Client: A phenylalanine sits on a loop of my target, the 3-dehydroquinate dehydratase of Actinomycetota, between a strand and a helix. My 66-residue minibinder is modelled against that spot.

The target sequence is: MNDNSILLAHGPNLNTLGTREPKIYGSTSLGEIETAVRVLGAELGLQVDTLQSNSESVLVQEVQRAKGRYDAIILNAGALTHYSFALGDALAYYGGLVVEVHMTNVYARENWRHLSVVAPHAKGSIVGFGAVGYELAVRAVKQFLSNSL

The starting binder is: MKIKKKKNEDYTELEFKLKNDENDTAYLIFYQPKEGDEDFPIKIAELLLEFLEEDKGIPYELEDEE

The predicted pose of the binder on its target:
């Protein structure tokens, strides 16, 4: 089967990228990230849909709905990463390929950021590369899908 | 840039440190599958490293670590 649909999902507060704490998160906006991922995805034969929500329930629902619709999820769940067992259970239900992204090195920040409810359901985590991390994630997803995993 | 590689039964990790800043660390972490090609995590990590070198022009020094 030629399964090439990817969901790029962002959790709470990531709609403020580009203006929020640029010393920490950089100056690249979410829209610029989404555009770059869609463009790179298309070059690699991947259709990338995007979602950002500040609502845990929306993210939980859309991750559930990704089952059978998306061959992979690239996820930066924001703070939900560190405490949302509901999102973790939704990822378990999805059961497909997940790549986790964090723009910053969460391990050098507050202790509560060191736990990830996403990582147990992911094939990999890309941490601390800023906006470049999303390009790395798209390329990783392409390799996972091409390897018929 | 200095890159430390760590591989064990659970994962492959590449740790990226920017020169002169111990707190600017980035990671590529790929988990060992329970079934399938046990070398695939390192293969993906190495492909992404080639992309960083070739497309982003990022030089590096690779160091192995257990």
């Amino acid at each position: 089967m030629n399964d090439n649909s990817i969901l790029l999902a962002h959790g709470p507060n990531l709609n403020t990228l580009g203006t929020r704490e640029p010393k920490i998160y950089g100056s690249t906006s979410l829209g610029e990230i989404e555009t770059a991922v869609r463009v790179l995805g298309a070059e690699l034969g991947l259709q990338v849909d995007t979602l950002q929500s500040n609502s845990e329930s929306v993210l939980v629902q859309e991750v559930q709905r990704a089952k059978g619709r998306y061959d992979a999820i690239i996820l930066n769940a924001g703070a939900l990463t560190h405490y949302s067992f509901a999102l973790g259970d939704a990822l378990a239900y999805y059961g497909g390929l997940v790549v986790e992204v964090h723009m910053t090195n969460v391990y050098a920040r507050e202790n509560w950021r060191h736990l990830s409810v996403v990582a147990p359901h992911a094939k990999g985590s890309i941490v601390g590369f800023g906006a470049v991390g999303y390009e790395l994630a798209v390329r990783a997803v392409k390799q996972f899908l091409s390897n018929s995993l | 840039m200095k890159i430390k590689k760590k591989k064990n039964e659970d994962y492959t990790e590449l740790e990226f440190k920017l020169k002169n800043d111990e707190n600017d660390t980035a990671y590529l972490i790929f988990y060992q599958p329970k079934e399938g090609d046990e070398d695939f995590p390192i293969k993906i990590a190495e492909l992404l490293l080639e992309f960083l070198e070739e497309d982003k022009g990022i030089p590096y020094e690779l160091e192995d670590e257990e």

How do they meet?

Consultant: That residue is the target's Phe129. The binder's third strand pairs with the target strand just before it, and the binder's helix lies along the target helix running from Val132 to Asn147. Every structure and binding outcome here is computed, and nothing has been measured. Substitutions are always in the binder, and residues numbered above 66 belong to the target. Each step is compared with the current lead, initially your starting design.

Client: What would you expect from Phe30Ile?

Consultant: Weaker binding, likely. From the third strand, Phe30 reaches the target's Gly124, Ala140 and Phe144. Isoleucine keeps only Phe144, and the binder's Ile44 loses Ala140 and Phe144. The ring probably fills a space where strand and helix meet that a shorter chain cannot.

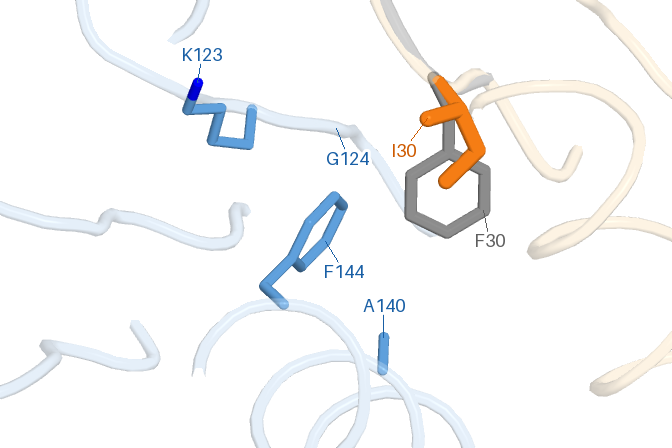
Phe30Ile near target Gly124, Ala140 and Phe144, with the old side chain gray, the new one orange and target residues blue. The close-ups each come from a single predicted structure, whose polar contacts are dashed; the text follows the consensus of the predictions, so the two can differ.

Client: Would Tyr31Arg strengthen the grip?

Consultant: Yes, the predicted gain is large, and this becomes the current lead. Tyrosine rests against the target's Lys123 and Gly124. Arginine keeps the backbone pairing with Lys123 and the hydrogen bond to Ser125, while touching Ala119 and hydrogen-bonding to the backbone of Ala119 and Ala122. Its long reach and multiple donors seem well suited to those carbonyl oxygens.

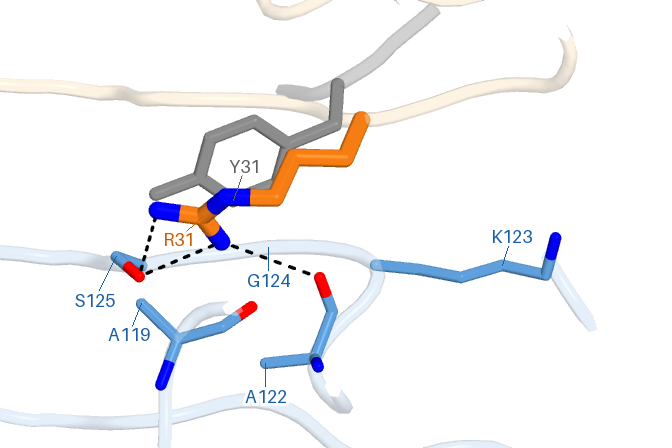
Tyr31Arg beside target Ala119, Ala122, Lys123 and Ser125.

Client: Which binds more tightly, Leu48Tyr or the current lead?

Consultant: The lead, by prediction. Leu48, in the binder's helix, touches the target's Leu136. Tyrosine adds Arg139, Ala140 and hydrogen bonds to the target backbone, but the binder's Ile29, Phe30 and Ile44 lose contacts. The larger ring may unsettle its neighbours.

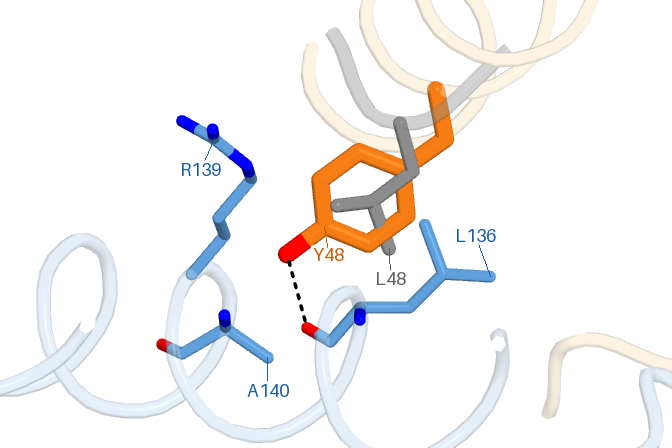
Leu48Tyr against target Leu136, Arg139 and Ala140.

Client: In which direction does Ile29Phe push binding?

Consultant: Sharply downward, in the model. Both side chains meet the target's Tyr107 and Ser125, with strand pairing intact. The ring also reaches Val127, while the binder's Tyr27 loses that contact and Arg31 no longer rests on Ala119. Those small shifts don't readily explain so large a drop.

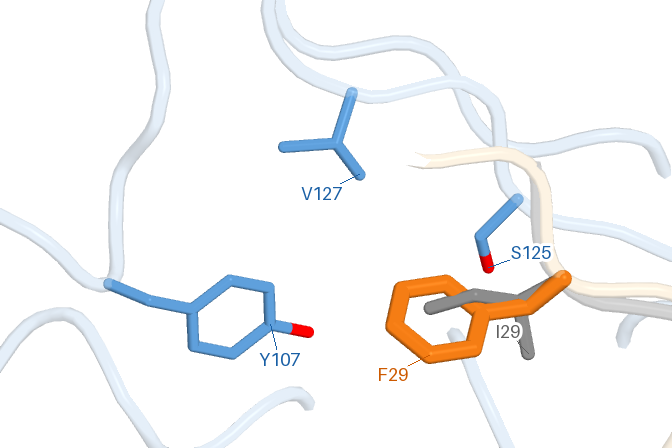
Ile29Phe with target Tyr107, Ser125 and Val127.

Client: If Leu28Gln/Phe30Glu/Leu48Ile were the only difference, would binding remain the same?

Consultant: No, it is predicted to fall steeply, and the binder cannot be placed reliably. In the lead, Leu28 covers the target's Ile126 and Phe129, Phe30 meets Gly124 and Phe144, and Leu48 meets Leu136. Burying an amide and a charge in that hydrophobic patch is probably costly, though no single substitution can be blamed.

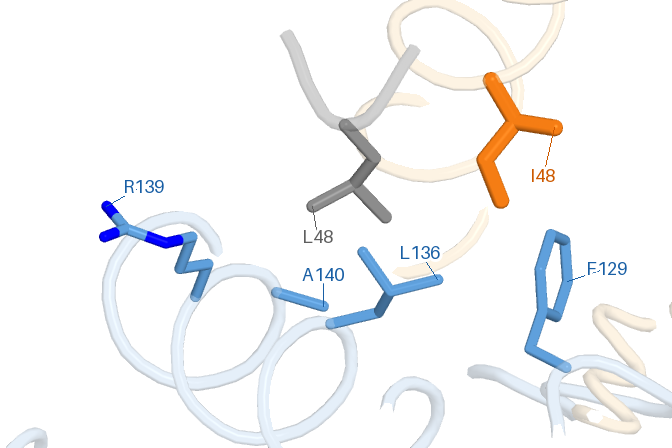
Leu48Ile near target Leu136, Arg139 and Ala140, with the variant laid onto the earlier design's pose.

Client: Would you expect Arg31Asn to help the binder engage?

Consultant: No, it should hinder engagement greatly, on the computed evidence. Asparagine still bonds to the backbone of the target's Ala122 and Lys123, but loses the hydrogen bonds to Ala119 and Ser125. It is polar, yet apparently too short to span the site.

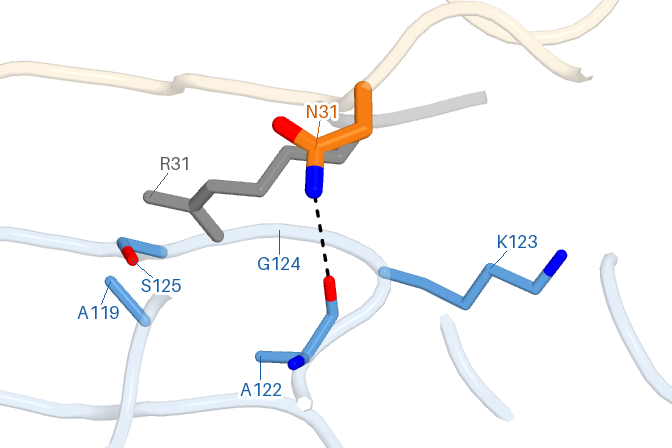
Arg31Asn among target Ala119, Ala122, Lys123 and Ser125.

Client: What would you expect from Tyr27Leu/Phe30Tyr/Asp55Trp?

Consultant: Much weaker binding, likely, with no dependable model of the complex. This removes the ring lying against the target's Tyr107 and Val127, adds a hydroxyl near Phe144, and puts a bulky group where Asp55 only grazes Arg139. Any of these could contribute.

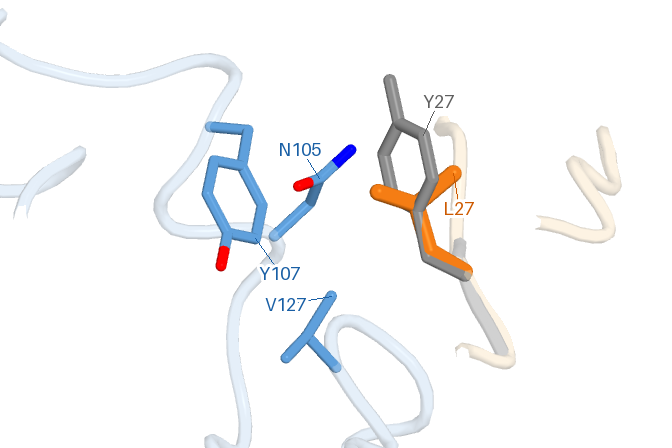
Tyr27Leu near target Asn105, Tyr107 and Val127.

Client: Would Ala26Gly/Leu52Phe/Tyr60Asn strengthen the grip?

Consultant: No, the predicted grip is far weaker. All three positions touch the target's Phe129 in the lead. Glycine hardly reaches it, asparagine makes no lasting contact, and Phe52 keeps it but trades Leu136 for Val132. The salt bridge from the binder's Lys56 to Glu135 also disappears. This step cannot separate the causes.

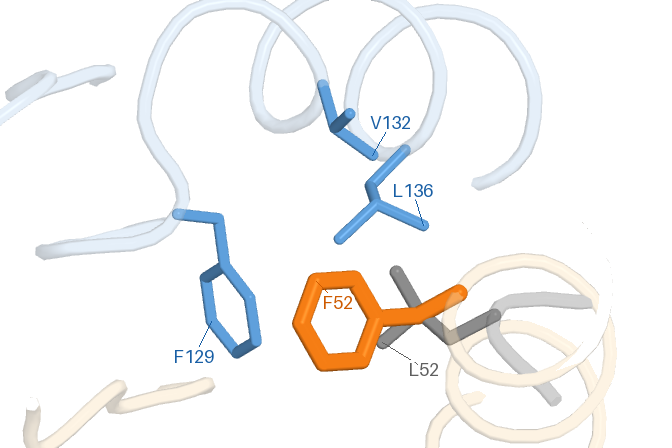
Leu52Phe with target Phe129, Val132 and Leu136.

Client: Compare Arg31Tyr/Phe40Lys/Phe51Glu with the current lead. Which binds more tightly?

Consultant: The lead is predicted to. Tyrosine makes broad contact but lacks arginine's hydrogen bonds to the target's Ala119 and Ala122. Lys40 only brushes Gln143 and Phe144, which the ring covered along with Asn147. Glu51 keeps Arg139 but leaves Glu135 and Leu136. A new salt bridge from the binder's Asp55 to Arg139 apparently doesn't make up for the combined losses.

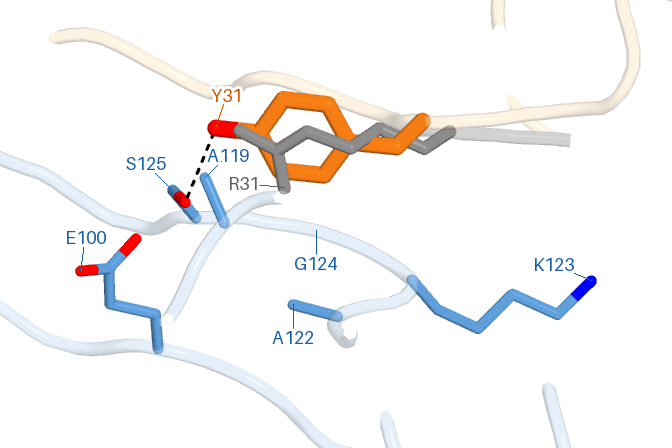
Arg31Tyr beside target Ala119, Ala122, Lys123 and Ser125.

Client: Which way does Tyr27Leu/Leu28Arg/Phe40His push binding?

Consultant: Far downward in the prediction, which finds no trustworthy placement. The aromatic partner of the target's Tyr107 goes, a charge replaces the leucine over Ile126 and Phe129, and a smaller, more polar ring replaces the one by Phe144. The charge is a plausible culprit, but it isn't isolated here.

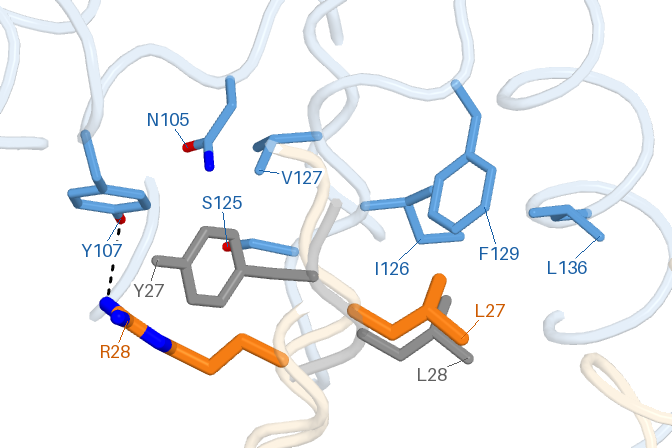
Tyr27Leu and Leu28Arg near target Tyr107, Ile126, Val127 and Phe129.

Client: With only Leu18Val/Ala26Gln/Leu48Phe changed, would binding stay the same?

Consultant: No, a large decrease is predicted. Val18, on the second strand, still touches the target's Phe129. Gln26 adds a hydrogen bond to the Gly128 backbone, and Phe48 extends to Arg139 and Ala140. Meanwhile the binder's Ile44 loses Ala140 and Leu47 loses Gln143. That echoes the earlier ring at position 48, though the other substitutions may share the blame.

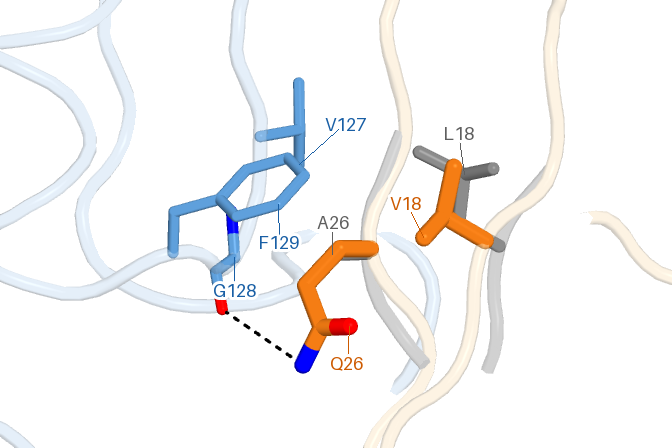
Ala26Gln and Leu18Val by target Val127, Gly128 and Phe129.

Client: Should Leu28Thr help engagement?

Consultant: No, it is predicted to hinder it severely, leaving the binder's position uncertain. Threonine generally suits strands, but it is shorter and more polar than leucine and probably cannot cover the target's Ile126 and Phe129. Here position 28 alone accounts for the loss.

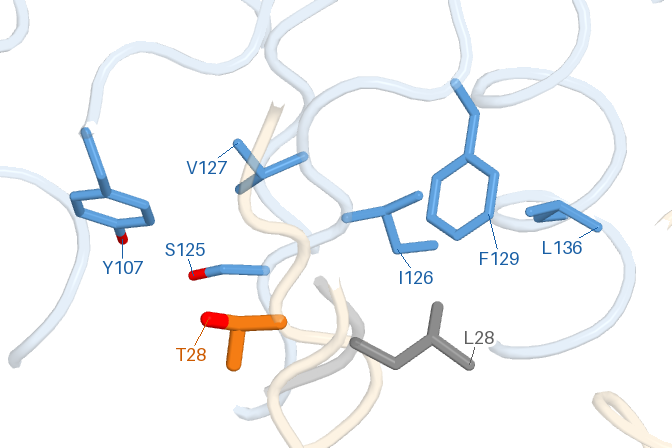
Leu28Thr near target Ile126, Phe129 and Leu136, with the variant laid onto the earlier design's pose.

Client: What would you expect from Phe51Tyr?

Consultant: Expect roughly unchanged binding, so the lead stands. This helix ring stays against the target's Leu136 and Arg139, and its contact with Glu135 becomes a hydrogen bond. That bond may merely replace the ones both groups would make with water.

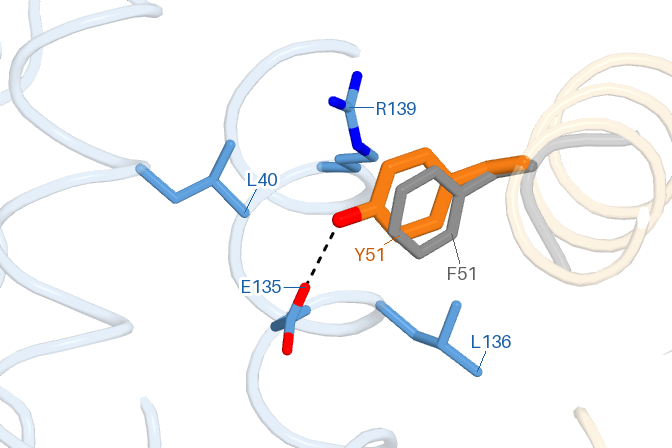
Phe51Tyr with target Glu135, Leu136 and Arg139.

Client: Would Leu47Ile strengthen the grip?

Consultant: No, predicted binding stays about where it is, and leucine remains. Either isomer touches the target's Gln143 from the binder's helix, suggesting that the exact branching matters little there.

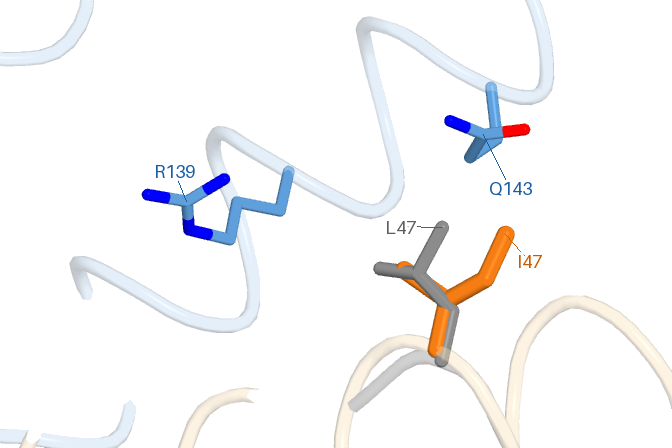
Leu47Ile near target Arg139 and Gln143.

Client: Which binds more tightly, Ile29Phe/Gly36Ala/Phe51Tyr or the current lead?

Consultant: The variant is predicted to, and it becomes the current lead, with Arg31 retained. Phe29 adds the target's Val127 to Tyr107 and Ser125. Tyr51 hydrogen-bonds to Glu135, and the binder's Lys56 gains contact with Val132. Position 36, in a loop, has no consistent target contact before or after.

Alone, Ile29Phe is strongly unfavorable and Phe51Tyr is neutral, and the contacts don't explain the reversal. Alanine might stiffen the loop, but it is never tried separately, so the credit belongs to the combination.

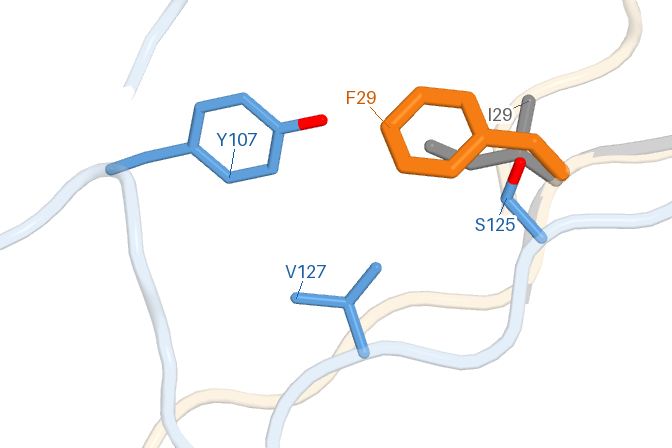
Ile29Phe against target Tyr107, Ser125 and Val127.

Client: In which direction does Ala26Gly push binding?

Consultant: Nowhere much, by prediction, so alanine stays. Its methyl touches the target's Gly128 and Phe129, whereas glycine only skims them. That contact seems dispensable, which hints that the earlier loss with Ala26Gly/Leu52Phe/Tyr60Asn has other causes.

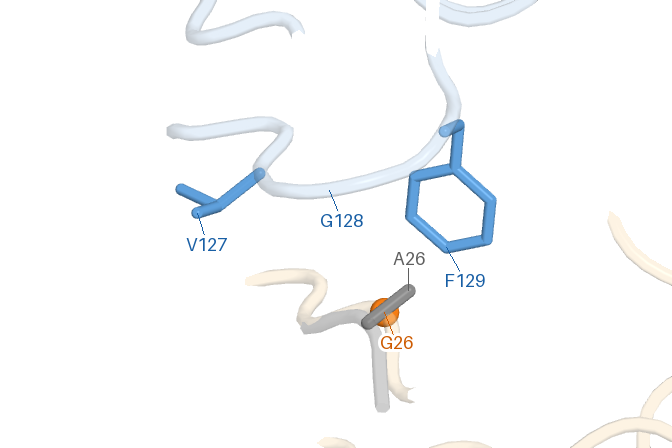
Ala26Gly beside target Val127, Gly128 and Phe129.

Client: If Leu28Tyr were the only difference, would binding remain the same?

Consultant: No, computed binding drops steeply, and no convincing arrangement emerges. Tyrosine may be too large, or too polar at its tip, for the space by the target's Ile126 and Phe129. Together with threonine, it suggests a need for both leucine's size and its nonpolar character.

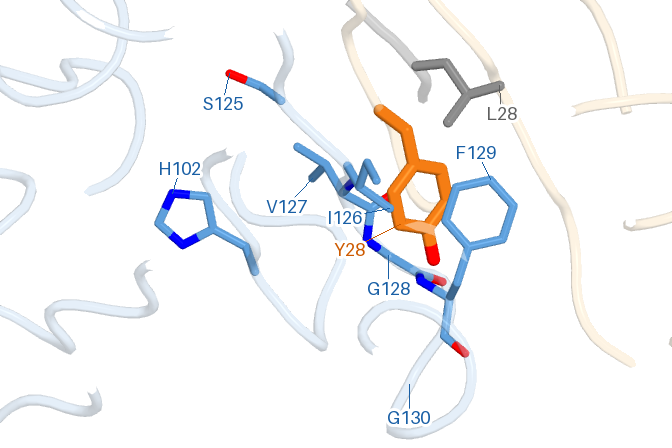
Leu28Tyr near target Ser125, Ile126 and Phe129, with the variant laid onto the earlier design's pose.

Client: Would you expect Leu52Phe alone to help?

Consultant: No, the model has it hindering engagement greatly. Leucine bridges the target's Phe129 and Leu136, while the ring again swaps Leu136 for Val132. Further along the helix, the binder's Phe40 loses Gln143 and Ile44 loses Ala140, so the extra bulk may shift the whole helix.

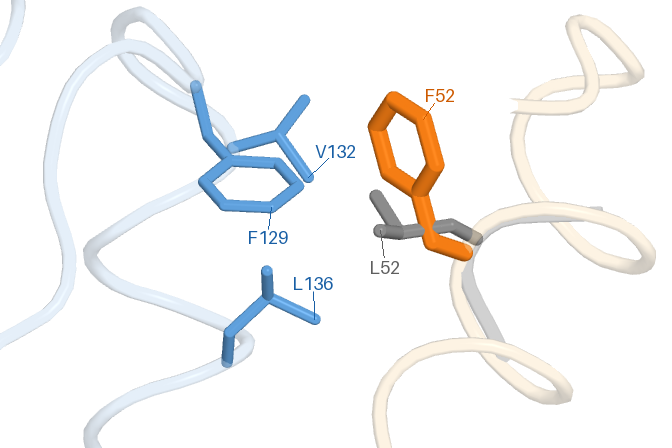
Leu52Phe among target Phe129, Val132 and Leu136.

Client: What would you expect from Thr25Ile?

Consultant: Roughly unchanged binding, probably, so threonine stays. On the third strand, it lies just within reach of the target's Asn105 and Gly128. Isoleucine sits more firmly against Asn105, but a nonpolar contact with a polar residue at the rim probably offers little.

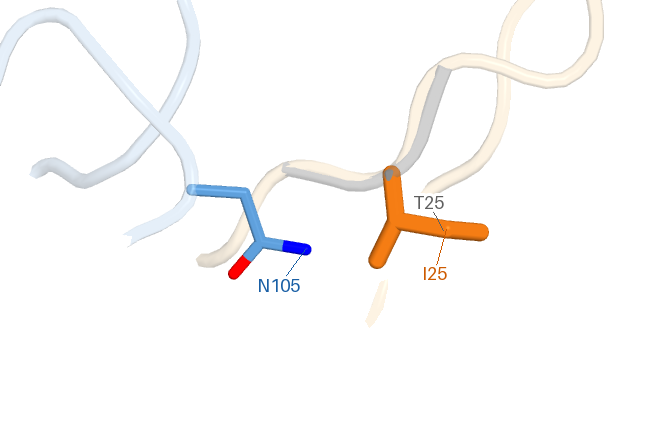
Thr25Ile next to target Asn105.

Client: Which design comes out best overall?

Consultant: The one carrying Ile29Phe/Tyr31Arg/Gly36Ala/Phe51Tyr. It is predicted to bind far better than the starting design, and its interface is modelled with confidence.

Its sequence is: MKIKKKKNEDYTELEFKLKNDENDTAYLFFRQPKEADEDFPIKIAELLLEYLEEDKGIPYELEDEE

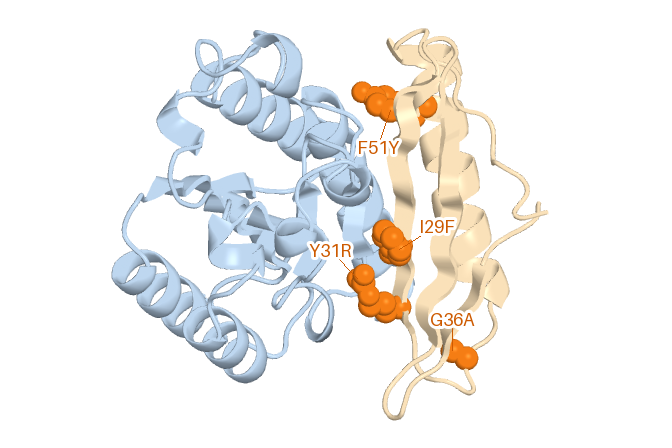
The final complex, with the target pale blue, the binder pale orange and side chains that differ from the start as orange spheres.

Client: What does this target want from a binder?

Consultant: The predictions favor a strand whose positions 27, 29 and 31 pair with the backbone of the target's Val127, Ser125 and Lys123. Arginine at 31 gives the clearest single gain, reaching the backbone of Ala119 and Ala122. Between strand and helix, they favor Leu28 over the target's Ile126 and Phe129, Phe30 by Phe144, and leucines at 48 and 52 against Leu136.

The best design also keeps Tyr27 by the target's Tyr107, Phe40 and Ile44 by Phe144, and Lys56 paired with Glu135, though none is tested alone. Phe29 is favored only in company with Ala36 and Tyr51. Positions 25, 26, 47 and 51 tolerate the modest single substitutions tried.

The predictions argue against polar or differently sized residues at 28, a smaller side chain at 30, a short one at 31, and aromatic rings at 48 or 52, even when those rings make new contacts.